# Mutating a minibinder against a DUF4440 domain-containing protein

The target was a DUF4440 domain-containing protein from Burkholderiales.

Target sequence, possibly a single domain: MPRPLNEQQAIHALYSRMHRAMVASDTRTLASMLTDDFCLVHMTGYDQPRSEWLAHIESGQMRYHNSVEEDVVVKVDGNKATLRGRNRVNADIWGARGIWPLQLDIDLTLHDGQWLMSGARASTY

Starting binder: EKLPIIIKYILPISDNQWAAFSTVNYKGEERPVAIVFTKTDEGITEKVIMPGYDKPEELEFEIIIEN

Structure prediction before any mutation:
Amino acid sequence: MPRPLNEQQAIHALYSRMHRAMVASDTRTLASMLTDDFCLVHMTGYDQPRSEWLAHIESGQMRYHNSVEEDVVVKVDGNKATLRGRNRVNADIWGARGIWPLQLDIDLTLHDGQWLMSGARASTY
Amino acid sequence: EKLPIIIKYILPISDNQWAAFSTVNYKGEERPVAIVFTKTDEGITEKVIMPGYDKPEELEFEIIIEN
Repeated sequence: MPRPLNEQQAIHALYSRMHRAMVASDTRTLASMLTDDFCLVHMTGYDQPRSEWLAHIESGQMRYHNSVEEDVVVKVDGNKATLRGRNRVNADIWGARGIWPLQLDIDLTLHDGQWLMSGARASTY
Repeated sequence: EKLPIIIKYILPISDNQWAAFSTVNYKGEERPVAIVFTKTDEGITEKVIMPGYDKPEELEFEIIIEN
């Protein structure tokens, strides 16, 4: 059975909070949103583990300067959900500075009443 | 007219693939790009991903590895 619409709003708010944590380099908050086996697949195909993504944010190898949300679509199916988010992200990513029109396709699972991100795939739009 | 892409950092993806993120100046605007290098028996190929541009395969790039 689908959950009420406020689950869509909660997942959207989680996505917005994720981007704010990325911009703040707040890896503790980011870690609290992710499953242990979370990976970020970059648009190059590189499958970045959770620990490396967080470490590279801490080191500045991935520095997010600001992020502007343009579109978010959430689909909830029981204790699983998907989100497609589109943000214009001003970032320095492994030495490349620029504004990335970043699409994230995010899988989420419900753990003890809390939605966690279980994986993300990056592309451009 | 080849567009230069200067690469400062290369990340290994697998035994036969590497990735880089960089920028290119296209029509006076700096645009971010992502590049995937693949080693095959026939040599190294490059794929360029250029956000916000639908047909990067119609452009020619000169890839320059710095240092």

Nothing here was measured at the bench: both the structures and the binding outcomes are predictions.

## The binder's sheet over target Met43 and Thr44, and its flanking loops

Round 1 combined Y9W, V36S, I49L and P51T, and predicted binding was weaker. In the starting binder, Val36 on strand 4 lay against target Thr44, and Ile49 on strand 5 met target Met43. In the binder's loops, Tyr9 touched target Trp94, while Pro51 rested on target Trp100, Pro101 and Thr124. The mutant could not be placed reliably on the target, and with so much changed, no single mutation could be blamed.

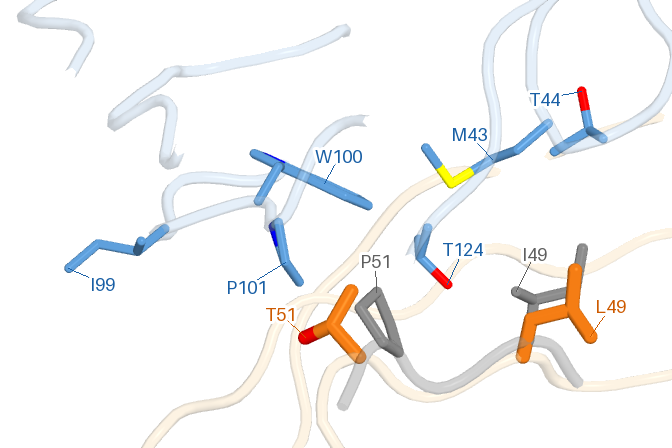
P51T and I49L near target Met43, Trp100 and Pro101, with old side chains in gray, new ones in orange and target residues in blue. In every panel, a dashed line is a polar contact in that particular model; a bond that most other predictions lack is treated as absent in the text.

In round 2, S22T with A34K was computed to be unfavorable. Binder Ser22 on strand 3 only grazed target Ala96, whereas Ala34 on strand 4 sat against target Met43. A long, charged lysine may fit poorly where a methyl group met a nonpolar side chain, but there was no dependable model of the complex to check this against.

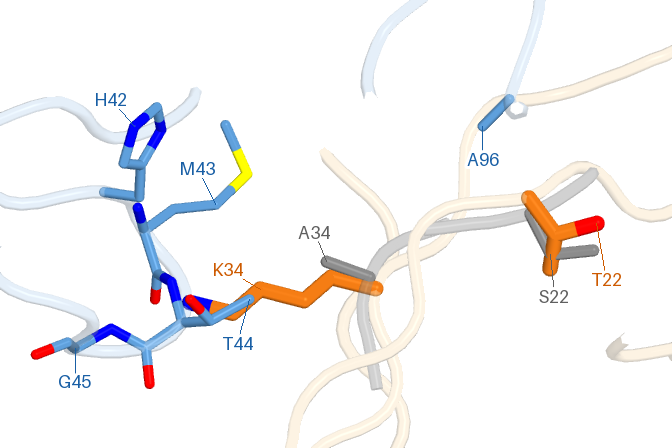
A34K and S22T laid onto the parent's pose, near target Met43, Thr44 and Ala96.

Round 3 brought V33I, V36E, I49F and P51L, which together were predicted to impair binding. Binder Val33 had hardly reached target Trp100. The other mutations put a charge where the binder had met target Thr44, and more bulk where it had met Met43 and Trp100. Either could have spoiled the fit, and no clear binding mode emerged.

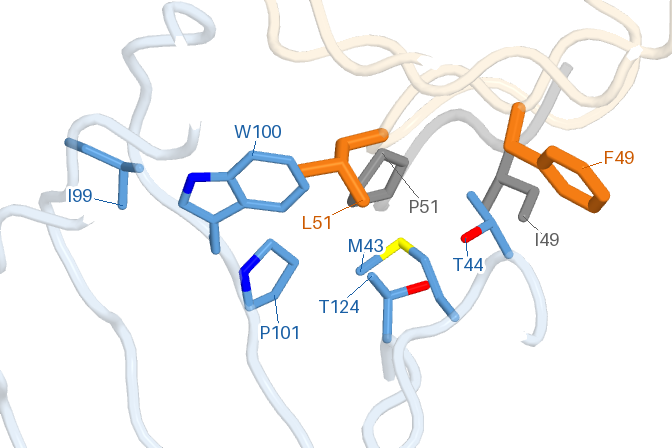
P51L and I49F beside target Met43, Trp100, Pro101 and Thr124.

Y9W and T23W, in round 4, left predicted binding about the same. Binder Trp9 lay against target Trp94 as the tyrosine had. On strand 3, Trp23 packed against target Arg97, which the threonine had only brushed, and binder Phe21 picked up target His42. There seemed to be room for larger rings, but the added contact brought no clear benefit, and the starting design remained the parent sequence.

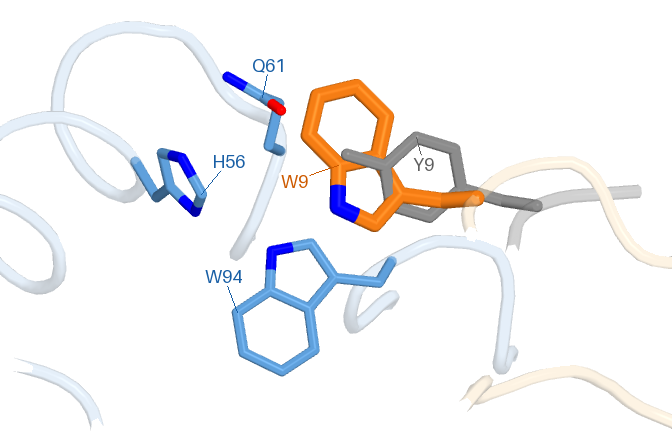
Y9W with target His56, Gln61 and Trp94.

Round 5 introduced Y9F, A19I, P51T and G52P, and the result was expected to be a weaker binder. Its position on the target was uncertain. Binder Ala19 on strand 3 had sat against target Thr44, and Gly52 had skimmed target Pro101, Thr124 and Tyr125. Isoleucine might have crowded the first site, or moving the proline along by one might have reshaped the loop.

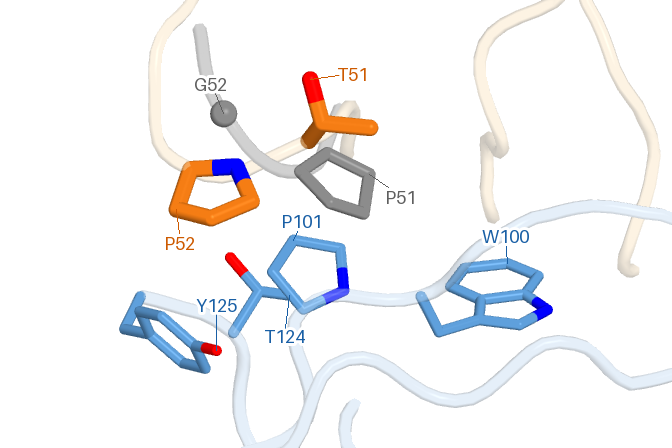
P51T and G52P laid onto the parent's pose, with target Trp100, Pro101, Thr124 and Tyr125.

Round 6 tested P51Q alone, and it was predicted to destabilize the complex. The proline had packed against target Trp100, Pro101 and Thr124, and with glutamine no convincing arrangement was found. Proline stiffens a loop and offers a compact ring that lies well on aromatic faces, so a flexible amide was probably a poor substitute. Losing Pro51 may therefore have contributed in rounds 1, 3 and 5 as well.

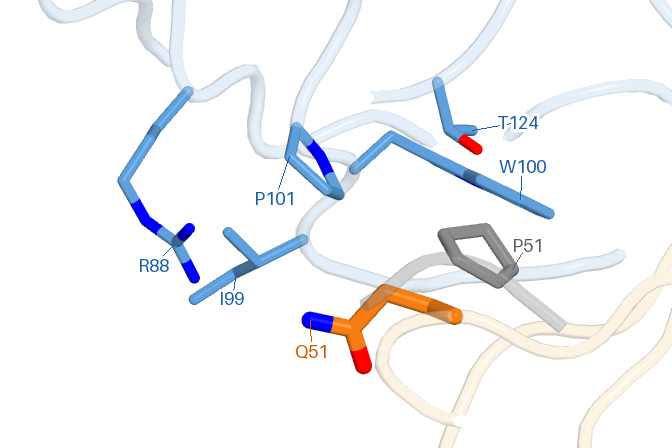
P51Q among target Ile99, Trp100, Pro101 and Thr124.

## Around target Tyr46 and Trp94

In round 7, L11T and P12K were predicted to improve binding greatly, and this mutant became the parent sequence. Both positions lie on binder strand 2. Thr11 kept the leucine's contacts with target Tyr46 and Trp94, and Lys12, like the proline, barely reached Tyr46. The gains came elsewhere, as binder Ile13 met target Gly45 and binder Phe21 met target His42.

One plausible reading is a better-formed strand. Threonine is β-branched and favors an extended backbone, while proline lacks the amide hydrogen used in strand pairing. Neither mutation was tested alone, so the credit belongs to the pair.

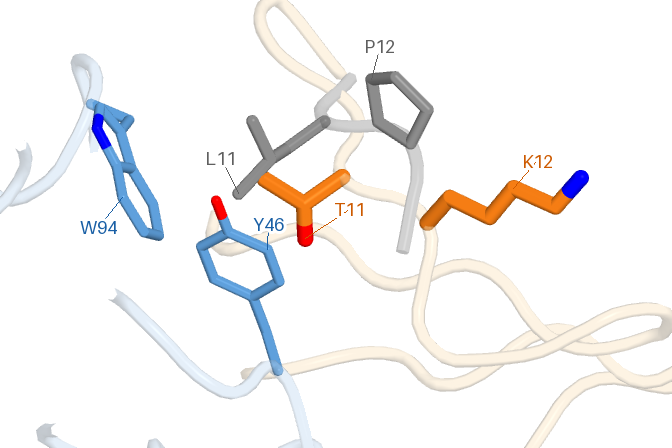
L11T and P12K next to target Tyr46 and Trp94.

Round 8, with Y9H and S22L, was computed to be roughly neutral and was not carried forward. Binder His9 still lay on target Trp94, and Leu22 only brushed target Gly95 and Ala96. Binder Thr23 gained a hydrogen bond to the backbone of target Arg97 but left Ala96, while binder Thr11 and Phe21 lost target Trp94 and His42, respectively. The gains and losses may simply have cancelled.

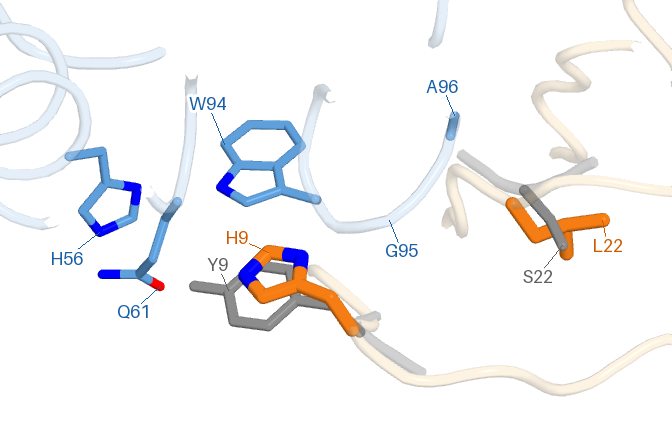
Y9H and S22L near target Trp94, Gly95 and Ala96.

## Between target His42 to Tyr46 and Ile93 to Trp100

Round 9 made T11Y, I13N, F21Q and P32Y, and predicted binding was far weaker. In the parent sequence, Phe21 was surrounded by target His42, Met43, Thr44, Ile93, Trp94 and Trp100. Binder Thr11 and Ile13 both met target Tyr46, and Pro32 on strand 4 lay against target Gly98 and Trp100. The mutant had no trustworthy placement. Swapping nonpolar side chains for amides could explain that, as could fitting tyrosines where small residues had been.

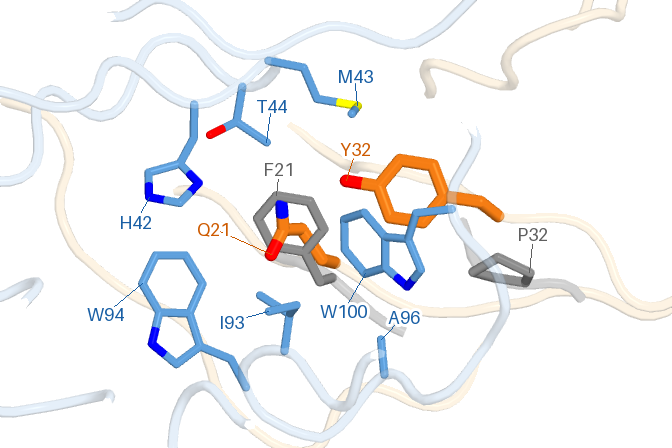
F21Q and P32Y with target His42, Ile93, Trp94 and Trp100.

F21L by itself, in round 10, was computed to be strongly unfavorable. The phenylalanine had bridged the target's His42 to Thr44 stretch and its Ile93, Trp94 and Trp100, and the leucine version found no well-defined seat. Being hydrophobic was evidently not enough, and the site probably needs the reach and flat face of an aromatic ring.

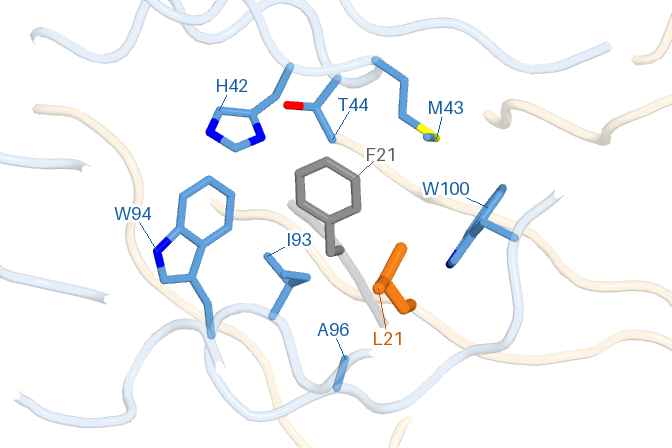
F21L among target His42, Met43, Thr44, Ile93, Trp94 and Trp100.

Round 11 combined S22L, P32Q, V33R and A34G, giving what was expected to be a much weaker binder. Its bound geometry was unresolved. Since S22L had been tolerated in round 8, suspicion fell on the consecutive mutations in strand 4. They removed the ring that met target Gly98 and Trp100, added a charge next to it, and took away the methyl group that met target Met43. Glycine also tends to weaken a strand.

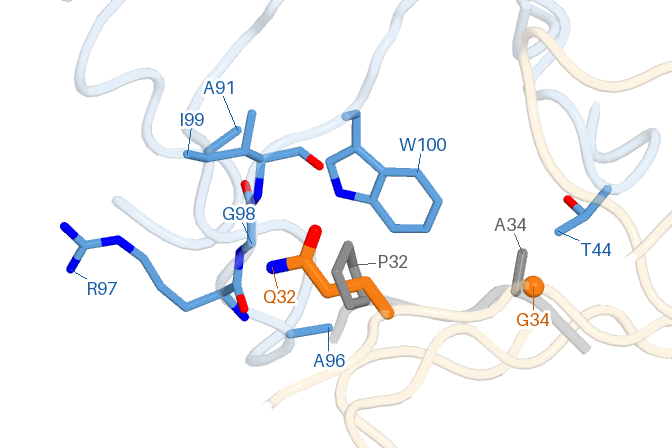
P32Q and A34G laid onto the parent's pose, near target Thr44, Gly98 and Trp100.

In round 12, I13H was predicted to impair binding. The isoleucine had run along target Thr44, Gly45 and Tyr46, and histidine kept Thr44 and Tyr46 but missed Gly45. Binder Thr11, Phe21 and Thr23 also lost their respective contacts with target Tyr46, His42 and Ala96. A branched aliphatic side chain may fit over the glycine better than a polar ring, and the scattered losses suggest that the binder shifted.

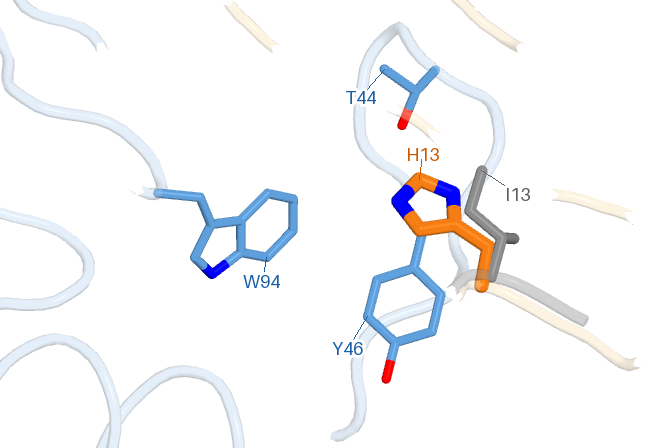
I13H, with the parent laid onto the new pose, beside target Thr44, Tyr46 and Trp94.

V36L, the only mutation in round 13, was predicted to destabilize the complex severely. Valine had rested on target Thr44, and with leucine the binder could no longer be positioned with confidence. Leucine branches one carbon farther from the backbone and favors strands less, so this conservative-looking swap may have disturbed either the packing or the strand itself.

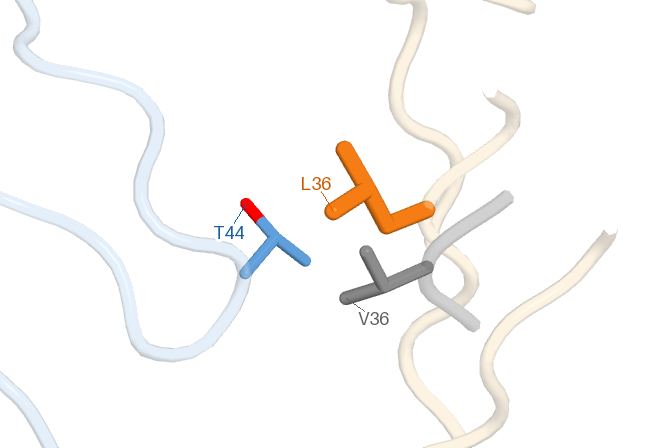
V36L beside target Thr44.

Round 14 made F21Y, and predicted binding was far stronger. Tyr21 kept the ring's packing against target His42, Met43, Ile93, Trp94 and Trp100, lost Thr44, and formed a hydrogen bond to His42. Tyrosine differs from phenylalanine only by a hydroxyl, so the likely explanation is that this group found a polar partner while the ring still filled the site. That also fits the result with leucine, which offered neither feature. F21Y joined the parent sequence.

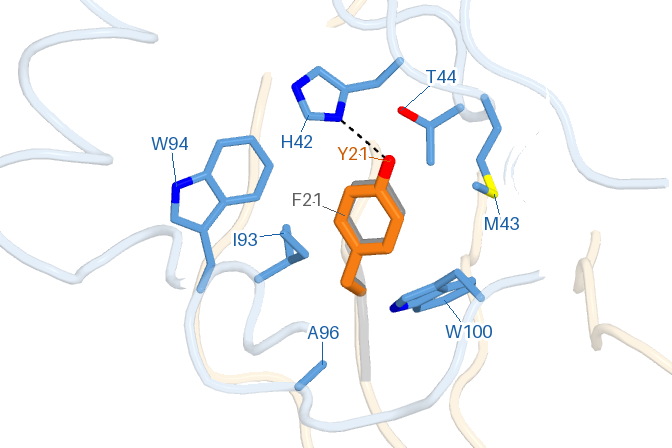
F21Y among target His42, Met43, Thr44, Ile93, Trp94 and Trp100.

## The binder's loops and the surrounding sheet

In round 15, the set I5A, Y9K, V36I and E42K was computed to be favorable, and all four were carried forward. Binder Lys9 stayed against target Trp94 and Ile36 against target Thr44, while positions 5 and 42 had no lasting target contact before or after. Binder Tyr21 regained target Thr44, and binder Thr23 formed a hydrogen bond to the backbone of target Arg97.

Lysine can lay its chain and charge over a tryptophan ring. Isoleucine keeps valine's β-branch, which may be why it was accommodated where leucine, in an earlier parent, was not. Which mutation produced the gain remained unknown.

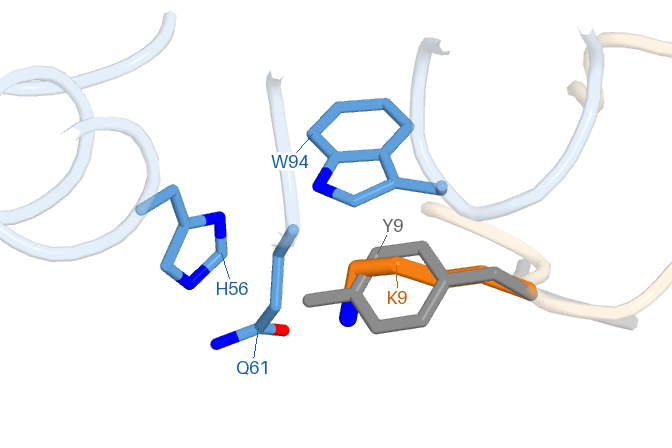
Y9K with target His56, Gln61 and Trp94.

Round 16 paired A19V with P51S and was predicted to impair binding badly. No reliable complex was obtained. Serine removed the proline ring from target Trp100 and Pro101, echoing round 6, and valine may have been too large where binder Ala19 met target Thr44. Ala19 was only ever mutated alongside Pro51, though, so its own tolerance was never established.

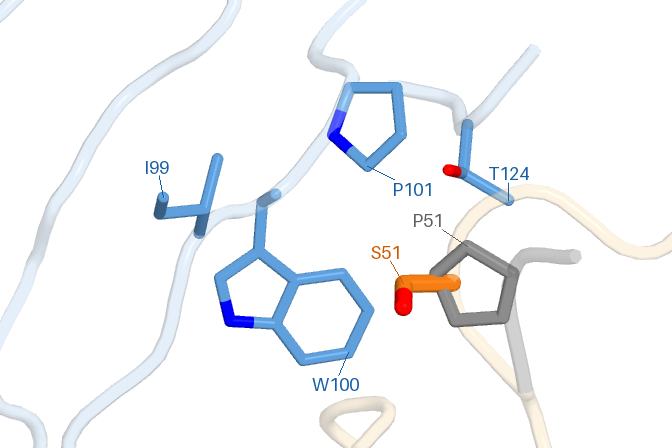
P51S near target Ile99, Trp100, Pro101 and Thr124.

With I13L, T23Q, P32Y and I49N, the round 17 mutant was expected to be a far weaker binder. Every replaced residue had been in contact: Ile13 with target Gly45 and Tyr46, Thr23 with the target's Arg97 backbone, Pro32 with target Gly98 and Trp100, and Ile49 with target Met43. The modelled complex was too uncertain to show which interactions gave way.

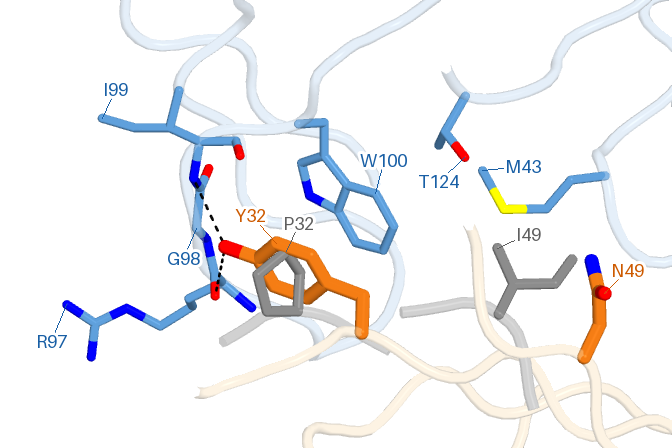
P32Y and I49N with target Met43, Gly98 and Trp100.

K39E, in round 18, made no appreciable difference to predicted binding and was not kept. Neither lysine nor glutamate at this strand 4 position held a steady contact with the target, which probably explains why even a charge reversal mattered so little.

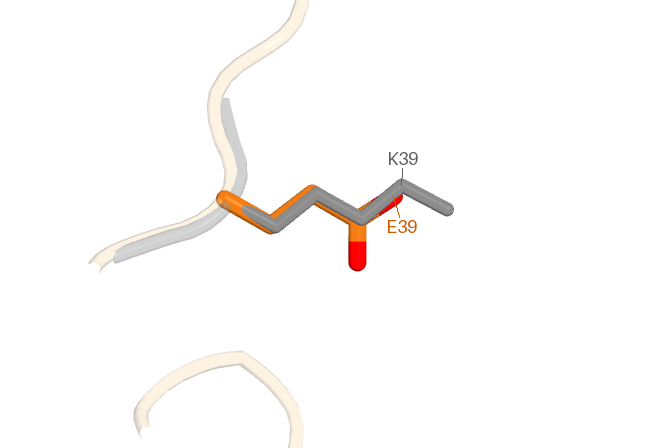
K39E, with no target residue near enough to be drawn.

Round 19 tried K8V, and predicted binding was essentially unchanged. Binder Lys8, in a loop, had packed against target Gly95, whereas valine only skimmed Trp94 and Gly95. That contact apparently contributed little, and the parent sequence kept its lysine.

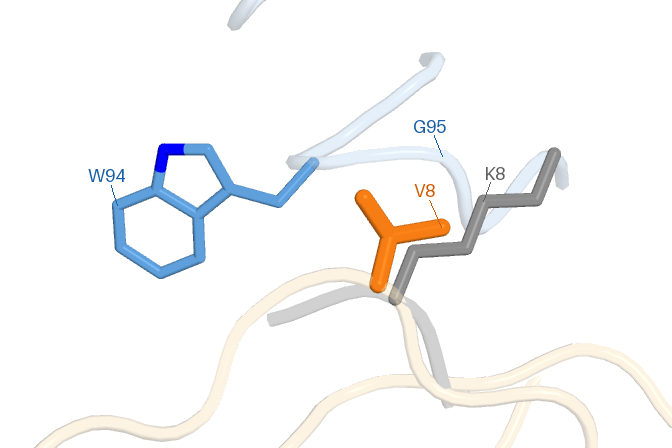
K8V beside target Trp94 and Gly95.

## The interface as a whole

The best design was the one from round 15, carrying I5A, Y9K, L11T, P12K, F21Y, V36I and E42K. Its interface was modelled with confidence, and it was expected to be a much stronger binder than the starting design.

Final binder: EKLPAIIKKITKISDNQWAAYSTVNYKGEERPVAIIFTKTDKGITEKVIMPGYDKPEELEFEIIIEN

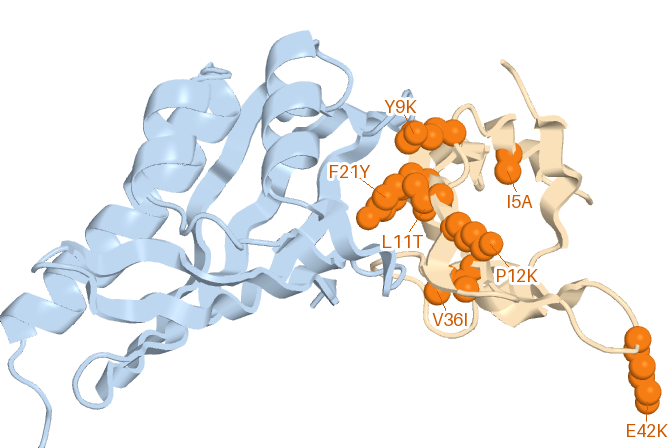
The final complex, with the target in pale blue, the binder in pale orange and side chains that differ from the start as orange spheres.

Against this target, the predictions favored a binder sheet built around an aromatic ring at position 21, preferably a tyrosine that packs among target Met43, Ile93, Trp94 and Trp100 and hydrogen bonds to His42. They also favored Thr11 and Lys12 as a pair near target Tyr46, an aliphatic Ile13 over target Gly45, a β-branched valine or isoleucine at 36 on target Thr44, and Pro51 against target Trp100 and Pro101.

Small Ala19 and Ala34, nonpolar Pro32 and Ile49, and hydrogen-bonding Thr23 filled out the binder's contact surface, although none was tested alone. Binder position 9 accepted several rings or lysine against target Trp94, and positions 8 and 39 tolerated the substitutions tried.

The changes the predictions most clearly disfavored in the binder were leucine at 21 or 36, histidine at 13 and glutamine at 51. Every combination that removed Pro32 or Pro51 also had weaker predicted binding.